# Designing a minibinder against a DUF2541 family protein

A phenylalanine on one of the target's strands sits at the centre of this binding site, with acidic residues on either side. The target is a DUF2541 family protein from Alphaproteobacteria, possibly a single domain of it, and the binder is a helical miniprotein of 78 residues. All structures and binding outcomes here come from computation, not measurement.

Target sequence: MVPKSLVPAFLGFALGVAATAPAAAQQVDFLGSRMVADLSETDVIQADGAERYTAVRLCVAQRAVHFRDLDVFFANGGHQDSIVRLEIPAGDCTRWIDLRGGARNIDRIVMRYDTLVNMGVQAEVSAYGRR

Starting binder: DFLDRNYRRQRRRARRYFSAAELRRLDRAFRRMKREFRRRFGGGASLEQQIRAFRDFYRDFMDPSNPGAKEKLRRYLQ

That phenylalanine is the target's Phe30, and the binder approaches it with two helices. Helix 1 hydrogen-bonds to its backbone and extends arginines toward the target's Asp29, Asp48 and Glu51. Helix 3 rests against its side chain and reaches the target's Glu124 and Tyr128. Each variant carries one binder mutation, made on the best design so far.

## 1. Q49F

The binder's Gln49, in helix 3, has no lasting contact with the target. Does predicted binding go up, go down or stay flat with Q49F?

It goes down, and the starting design stays. The new ring lies against the target's Phe13, outside the main site, and the binder shifts. The extra hydrophobic contact may draw it away from a better fit.

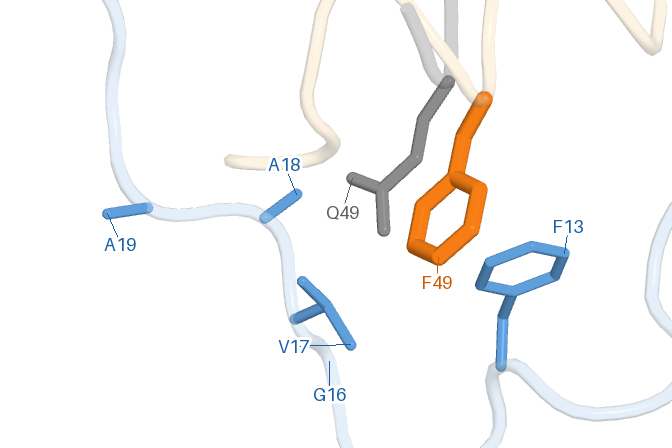
Q49F near the target's Phe13, Gly16 and Val17, with the old side chain in gray, the new one in orange and target residues in blue. Throughout, dashed lines are the polar contacts of just the one model drawn; the text goes by what most predictions agree on, which may be fewer bonds.

## 2. R55K

The binder's Arg55, in helix 3, lies against the target's Glu124. How does R55K alter the modelled interaction?

It is greatly diminished, so Arg55 stays. The variant cannot be placed on the target with any confidence. Lysine keeps the positive charge, which suggests that arginine's reach or flat guanidinium group also matters, though there is no reliable structure to check this against.

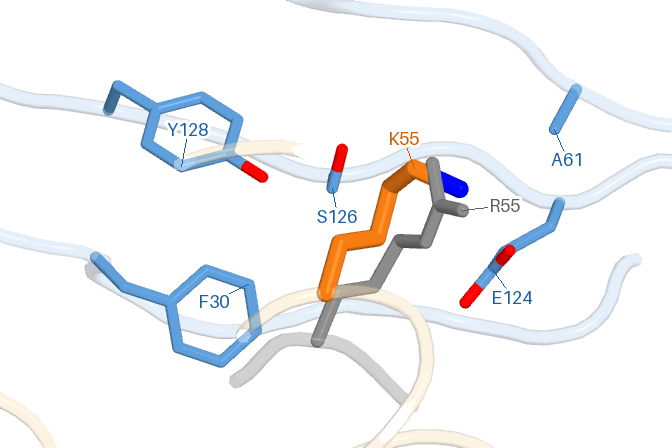
R55K with the target's Phe30, Glu124, Ser126 and Tyr128.

## 3. R52V

The binder's Arg52, also in helix 3, makes no steady contact with the target. Is R52V likely to harm binding?

No, it is predicted to help, and this variant becomes the best design so far. Valine makes no steady contact either, although the binder settles into a different position. The contacts do not explain the gain.

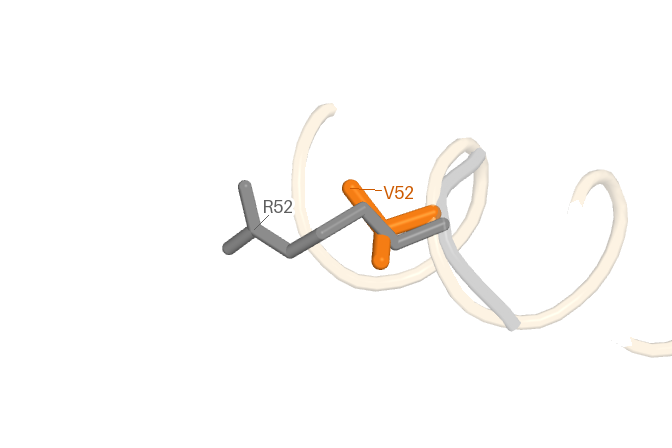
R52V, with no target residue close enough to be drawn.

## 4. F2W

At the start of helix 1, the binder's Phe2 rests on the target's Val28 and Asp29. Is the predicted effect of F2W on affinity positive, negative or null?

About null, and Phe2 is kept. Tryptophan hydrogen-bonds to the backbone of Val28 and leans on Phe30. As the binder moves, its Gln10 gains a hydrogen bond to the Phe30 backbone, but its Arg9 loses one, and its Arg5 and Arg9 each lose a salt bridge. Gains and losses seem to cancel.

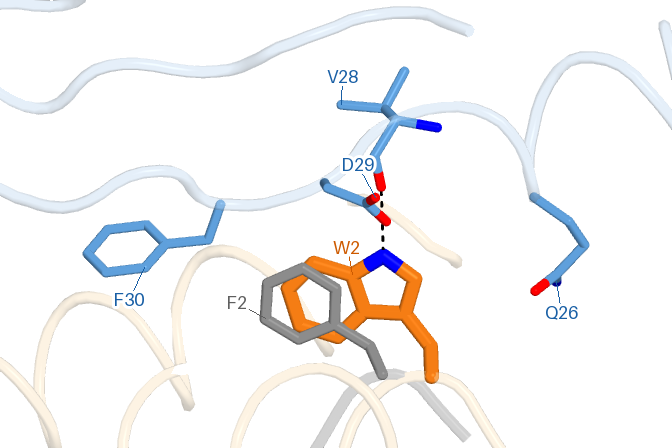
F2W beside the target's Val28, Asp29 and Phe30.

## 5. D63N

The binder's Asp63, in the loop after helix 3, only grazes the target's Ser33. How does D63N stack up against the best design so far on predicted binding?

Far ahead, and it is carried forward with R52V. Asn63 hydrogen-bonds to both the backbone and the side chain of Ser33, while the binder's Phe2 slips off Asp29. Asparagine is about the size of aspartate, but its neutral amide can donate hydrogen bonds as well as accept them. That probably lets the loop fasten onto this strand without burying a charge.

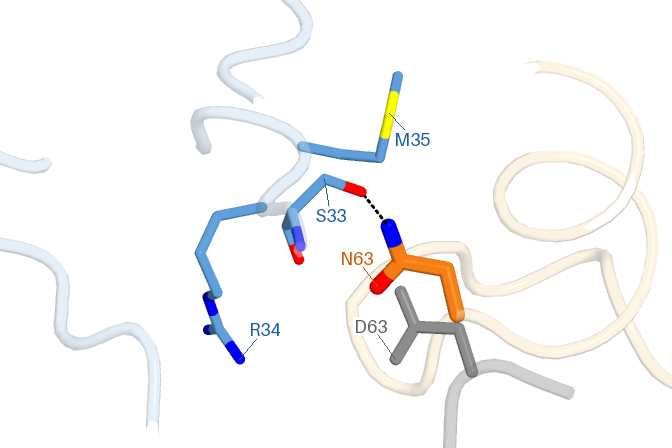
D63N beside the target's Ser33, Arg34 and Met35.

## 6. L47W

In the best design so far, Leu47 of helix 3 just brushes the target's Val28. Is computed binding up, down or flat after L47W?

Sharply down, so Leu47 remains. Tryptophan reaches the target's Pro22 and Gln26, and the binder's Phe2 loses its hold on Val28. The binder's Gln10, Arg12 and Tyr58 all gain contacts, so the size of the drop is hard to explain. The large ring may be a poor fit at this edge of the site.

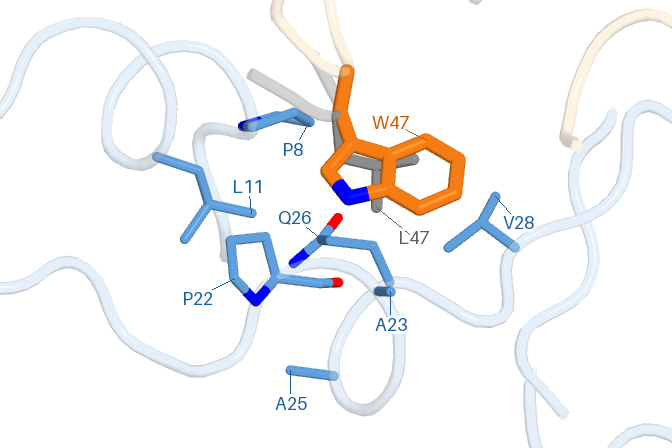
L47W with the target's Pro22, Ala25, Gln26 and Val28.

## 7. R13L

The binder's Arg13, in helix 1, now only skims the target's loop at Gln46, Ala47 and Asp48. What does R13L do to the modelled interaction?

It enhances it, and R13L joins R52V + D63N in the best design so far. Leucine settles against Ala47 and Asp48. Nearby, the binder's Gln10 gains hydrogen bonds to the backbone of Phe30 and Leu31, and its Arg12 forms a salt bridge with Asp48. A shorter, uncharged side chain may let this part of the helix seat more closely.

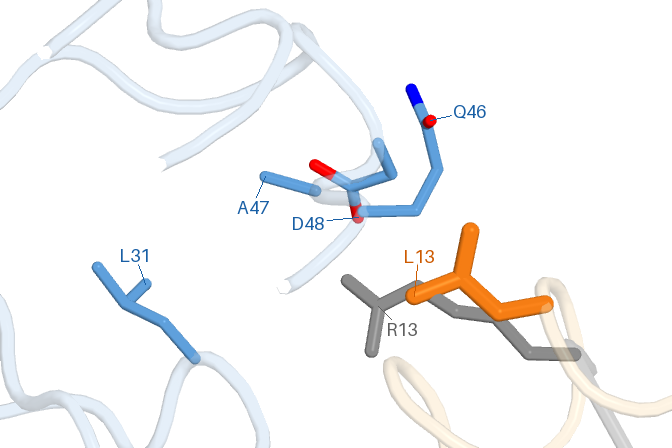
R13L with the target's Leu31, Gln46, Ala47 and Asp48.

## 8. N6I

The binder's Asn6, in helix 1, touches the target's Asp29 and Phe30 and hydrogen-bonds to the Phe30 backbone. Is N6I likely to be harmful?

Yes, very much so in the prediction, and Asn6 stays. Isoleucine touches the same two residues, but its side chain cannot make the hydrogen bond. The binder shifts, and its Arg5 loses contact with the target's Glu51 and Arg131 and stops packing on Asp29. The binder's Arg9 picks up Glu51 but comes close to the like charge of Arg131. The asparagine probably holds helix 1 in register with the strand.

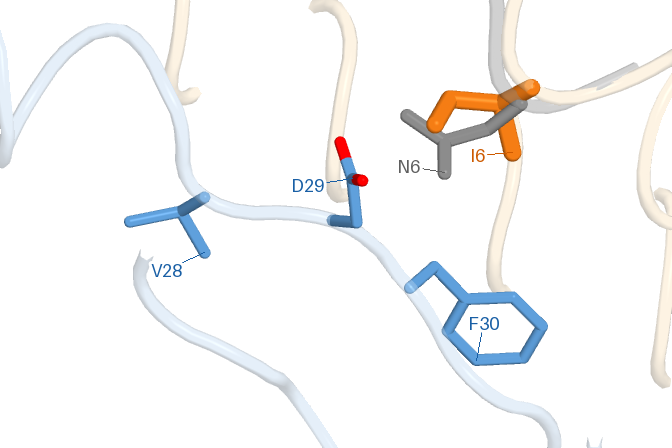
N6I against the target's Val28, Asp29 and Phe30.

## 9. R9I

The binder's Arg9, in helix 1, rests on the target's Asp29, forms a salt bridge with Asp48, and hydrogen-bonds to Tyr53 and the Phe30 backbone. Is the computed effect of R9I on affinity positive, negative or null?

Essentially null, so the mutation is not adopted. Isoleucine gives up all those contacts and touches Glu51 instead. The binder shifts, and its Arg12 gains a salt bridge with Glu51. Arg9's polar bonds may be worth little overall, since water competes for the same partners.

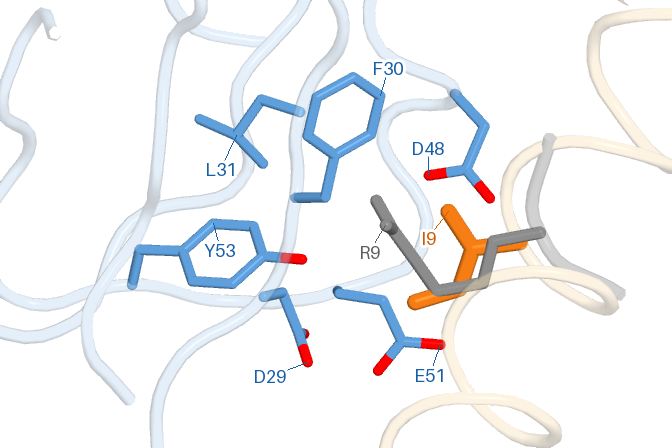
R9I with the target's Asp29, Asp48, Glu51 and Tyr53.

## 10. R12Q

One turn further along helix 1, the binder's Arg12 forms a salt bridge with the target's Asp48. Where does R12Q stand against the best design so far?

Roughly level in predicted binding, and Arg12 is retained. Glutamine finds no regular partner, the binder moves, and its Arg9 loses the hydrogen bond to the Phe30 backbone. The salt bridge appears dispensable, perhaps because Arg9 also pairs with Asp48.

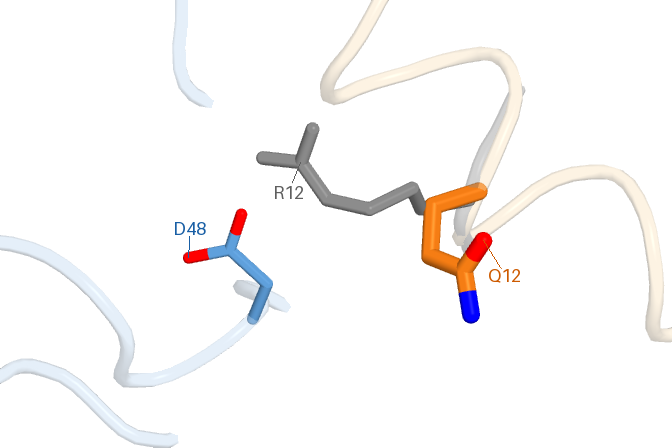
R12Q near the target's Asp48.

## 11. R9N

The binder's Arg9 links the target's Asp29, Phe30, Asp48 and Tyr53. Does R9N send predicted binding up or down, or leave it flat?

It leaves it about flat, and the design is unchanged. The shorter asparagine hardly reaches Asp29, Asp48 and Tyr53. The binder's Leu13 gains contact with Gln46, while its Asn6 stops packing against Phe30. As with isoleucine, neighbouring residues seem able to hold the helix without Arg9.

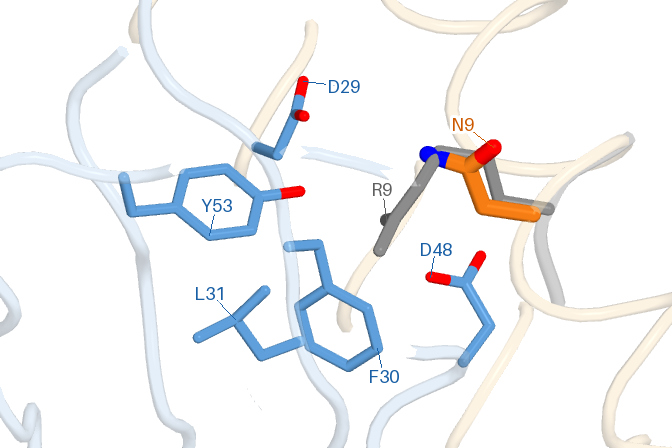
R9N with the target's Asp29, Phe30, Asp48 and Tyr53.

## 12. L13Q

The binder's Leu13 sits against the target's Ala47 and Asp48. How does L13Q change the modelled interaction?

It leaves it much the same, so Leu13 stays. Glutamine keeps both contacts and adds hydrogen bonds to the backbone of Gln46 and Asp48, while the binder's Gln10 loses its bond to Leu31. Since a polar residue does as well as leucine, the earlier gain probably owes more to moderate size or loss of charge than to hydrophobicity.

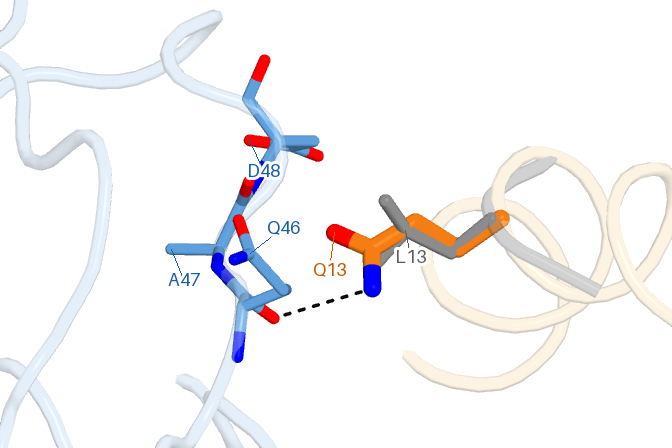
L13Q beside the target's Gln46, Ala47 and Asp48.

## 13. Y58M

The binder's Tyr58, in helix 3, lies across the target's Phe30 and Ser33. Is Y58M likely to hurt binding?

Yes, the predicted loss is large, and Tyr58 is kept. Methionine still touches Phe30 but not Ser33. The binder shifts, and its Gln10 loses the hydrogen bond to the Leu31 backbone. A broad, rigid ring probably covers this stretch of strand better than a narrow, flexible chain does.

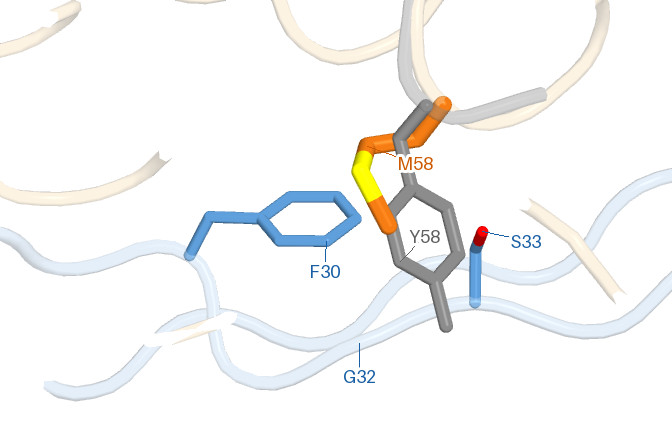
Y58M with the target's Phe30, Gly32 and Ser33.

## 14. R9S

The binder's Arg9 bonds to the target's Asp48, Tyr53 and Phe30 backbone and rests on Asp29. Is the expected effect of R9S on affinity positive, negative or null?

Close to null, and Arg9 remains. Serine makes just a hydrogen bond to Asp48. With isoleucine, asparagine and serine all tolerated, this well-connected arginine seems to contribute little net binding.

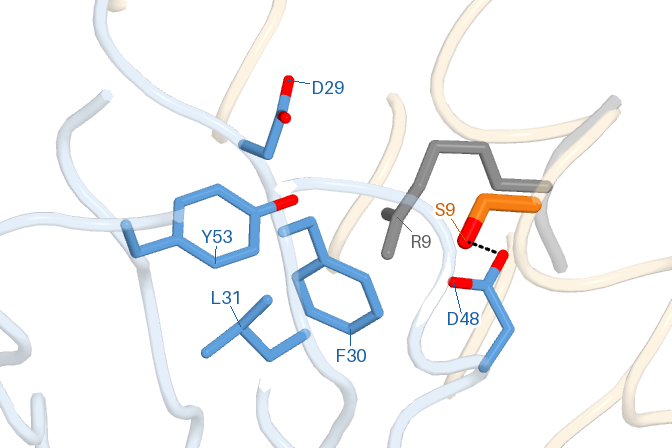
R9S with the target's Asp29, Phe30, Asp48 and Tyr53.

## 15. G44S

The binder's Gly44, in the loop before helix 3, has no persistent contact with the target. How does G44S compare with the best design so far on predicted binding?

About level, and it is not carried forward. Serine also stays clear of the target, and the loop apparently has room for a small side chain.

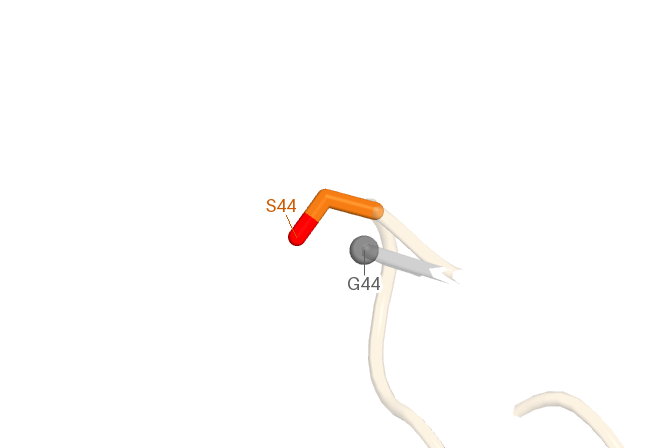
G44S, with no target residue near enough to be shown.

## 16. R55F

The binder's Arg55 still lies against the target's Glu124. Is computed binding up, down or flat after R55F?

Down, so Arg55 stays. Phenylalanine touches Phe30, Glu124 and Ser126. The binder's Tyr58, Pro64 and Asn66 gain contacts around the target's Arg34 and Met35, while its Asn6 stops packing against Phe30 and its Arg59 leaves Met35. Phenylalanine offers a flat face without charge, and lysine offers charge without a flat face. The spot beside Glu124 may favor arginine because it has both.

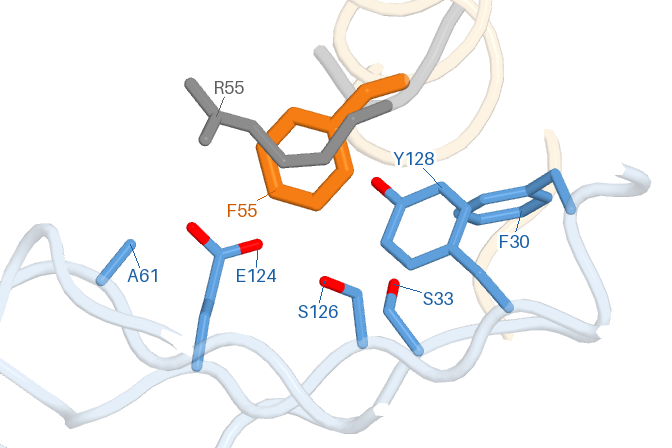
R55F with the target's Phe30, Glu124, Ser126 and Tyr128.

## What does this target want from a binder?

The best design overall is R13L + R52V + D63N. It is predicted to bind far better than the starting design, with a confidently modelled interface.

Final binder: DFLDRNYRRQRRLARRYFSAAELRRLDRAFRRMKREFRRRFGGGASLEQQIVAFRDFYRDFMNPSNPGAKEKLRRYLQ

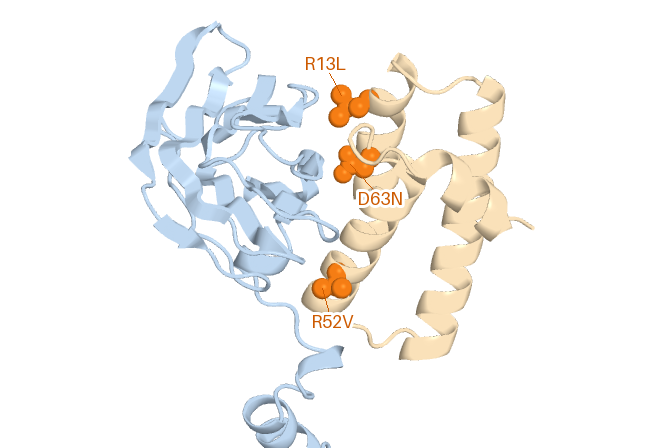
The whole final complex, with the target in pale blue, the binder in pale orange and the side chains that differ from the start as orange spheres.

The predictions favor neutral amides along the target's strand from Phe30 to Ser33: the binder's Asn6 at the Phe30 backbone and Asn63 at Ser33. Between them, they favor an aromatic ring at binder position 58, covering both residues. Arginine is preferred at position 55, beside the target's Glu124, and leucine over tryptophan at position 47. A medium-sized, uncharged residue suits position 13, against the target's Ala47 and Asp48. Valine outperforms arginine at position 52, for reasons the contacts do not reveal.

The binder's Arg5, Gln10, Ile51, Phe54, Arg59 and Ser65 also line the modelled interface, but their importance is untested. Positions 2, 9, 12 and 44 tolerate the single mutations tried, even where these remove a salt bridge.

The predictions weigh against a hydrophobic replacement for Asn6, a flexible chain in place of Tyr58, lysine or phenylalanine at position 55, and bulky rings at positions 47 and 49. They favor side chains that fit and hydrogen-bond to the central strand over ones that simply add contacts.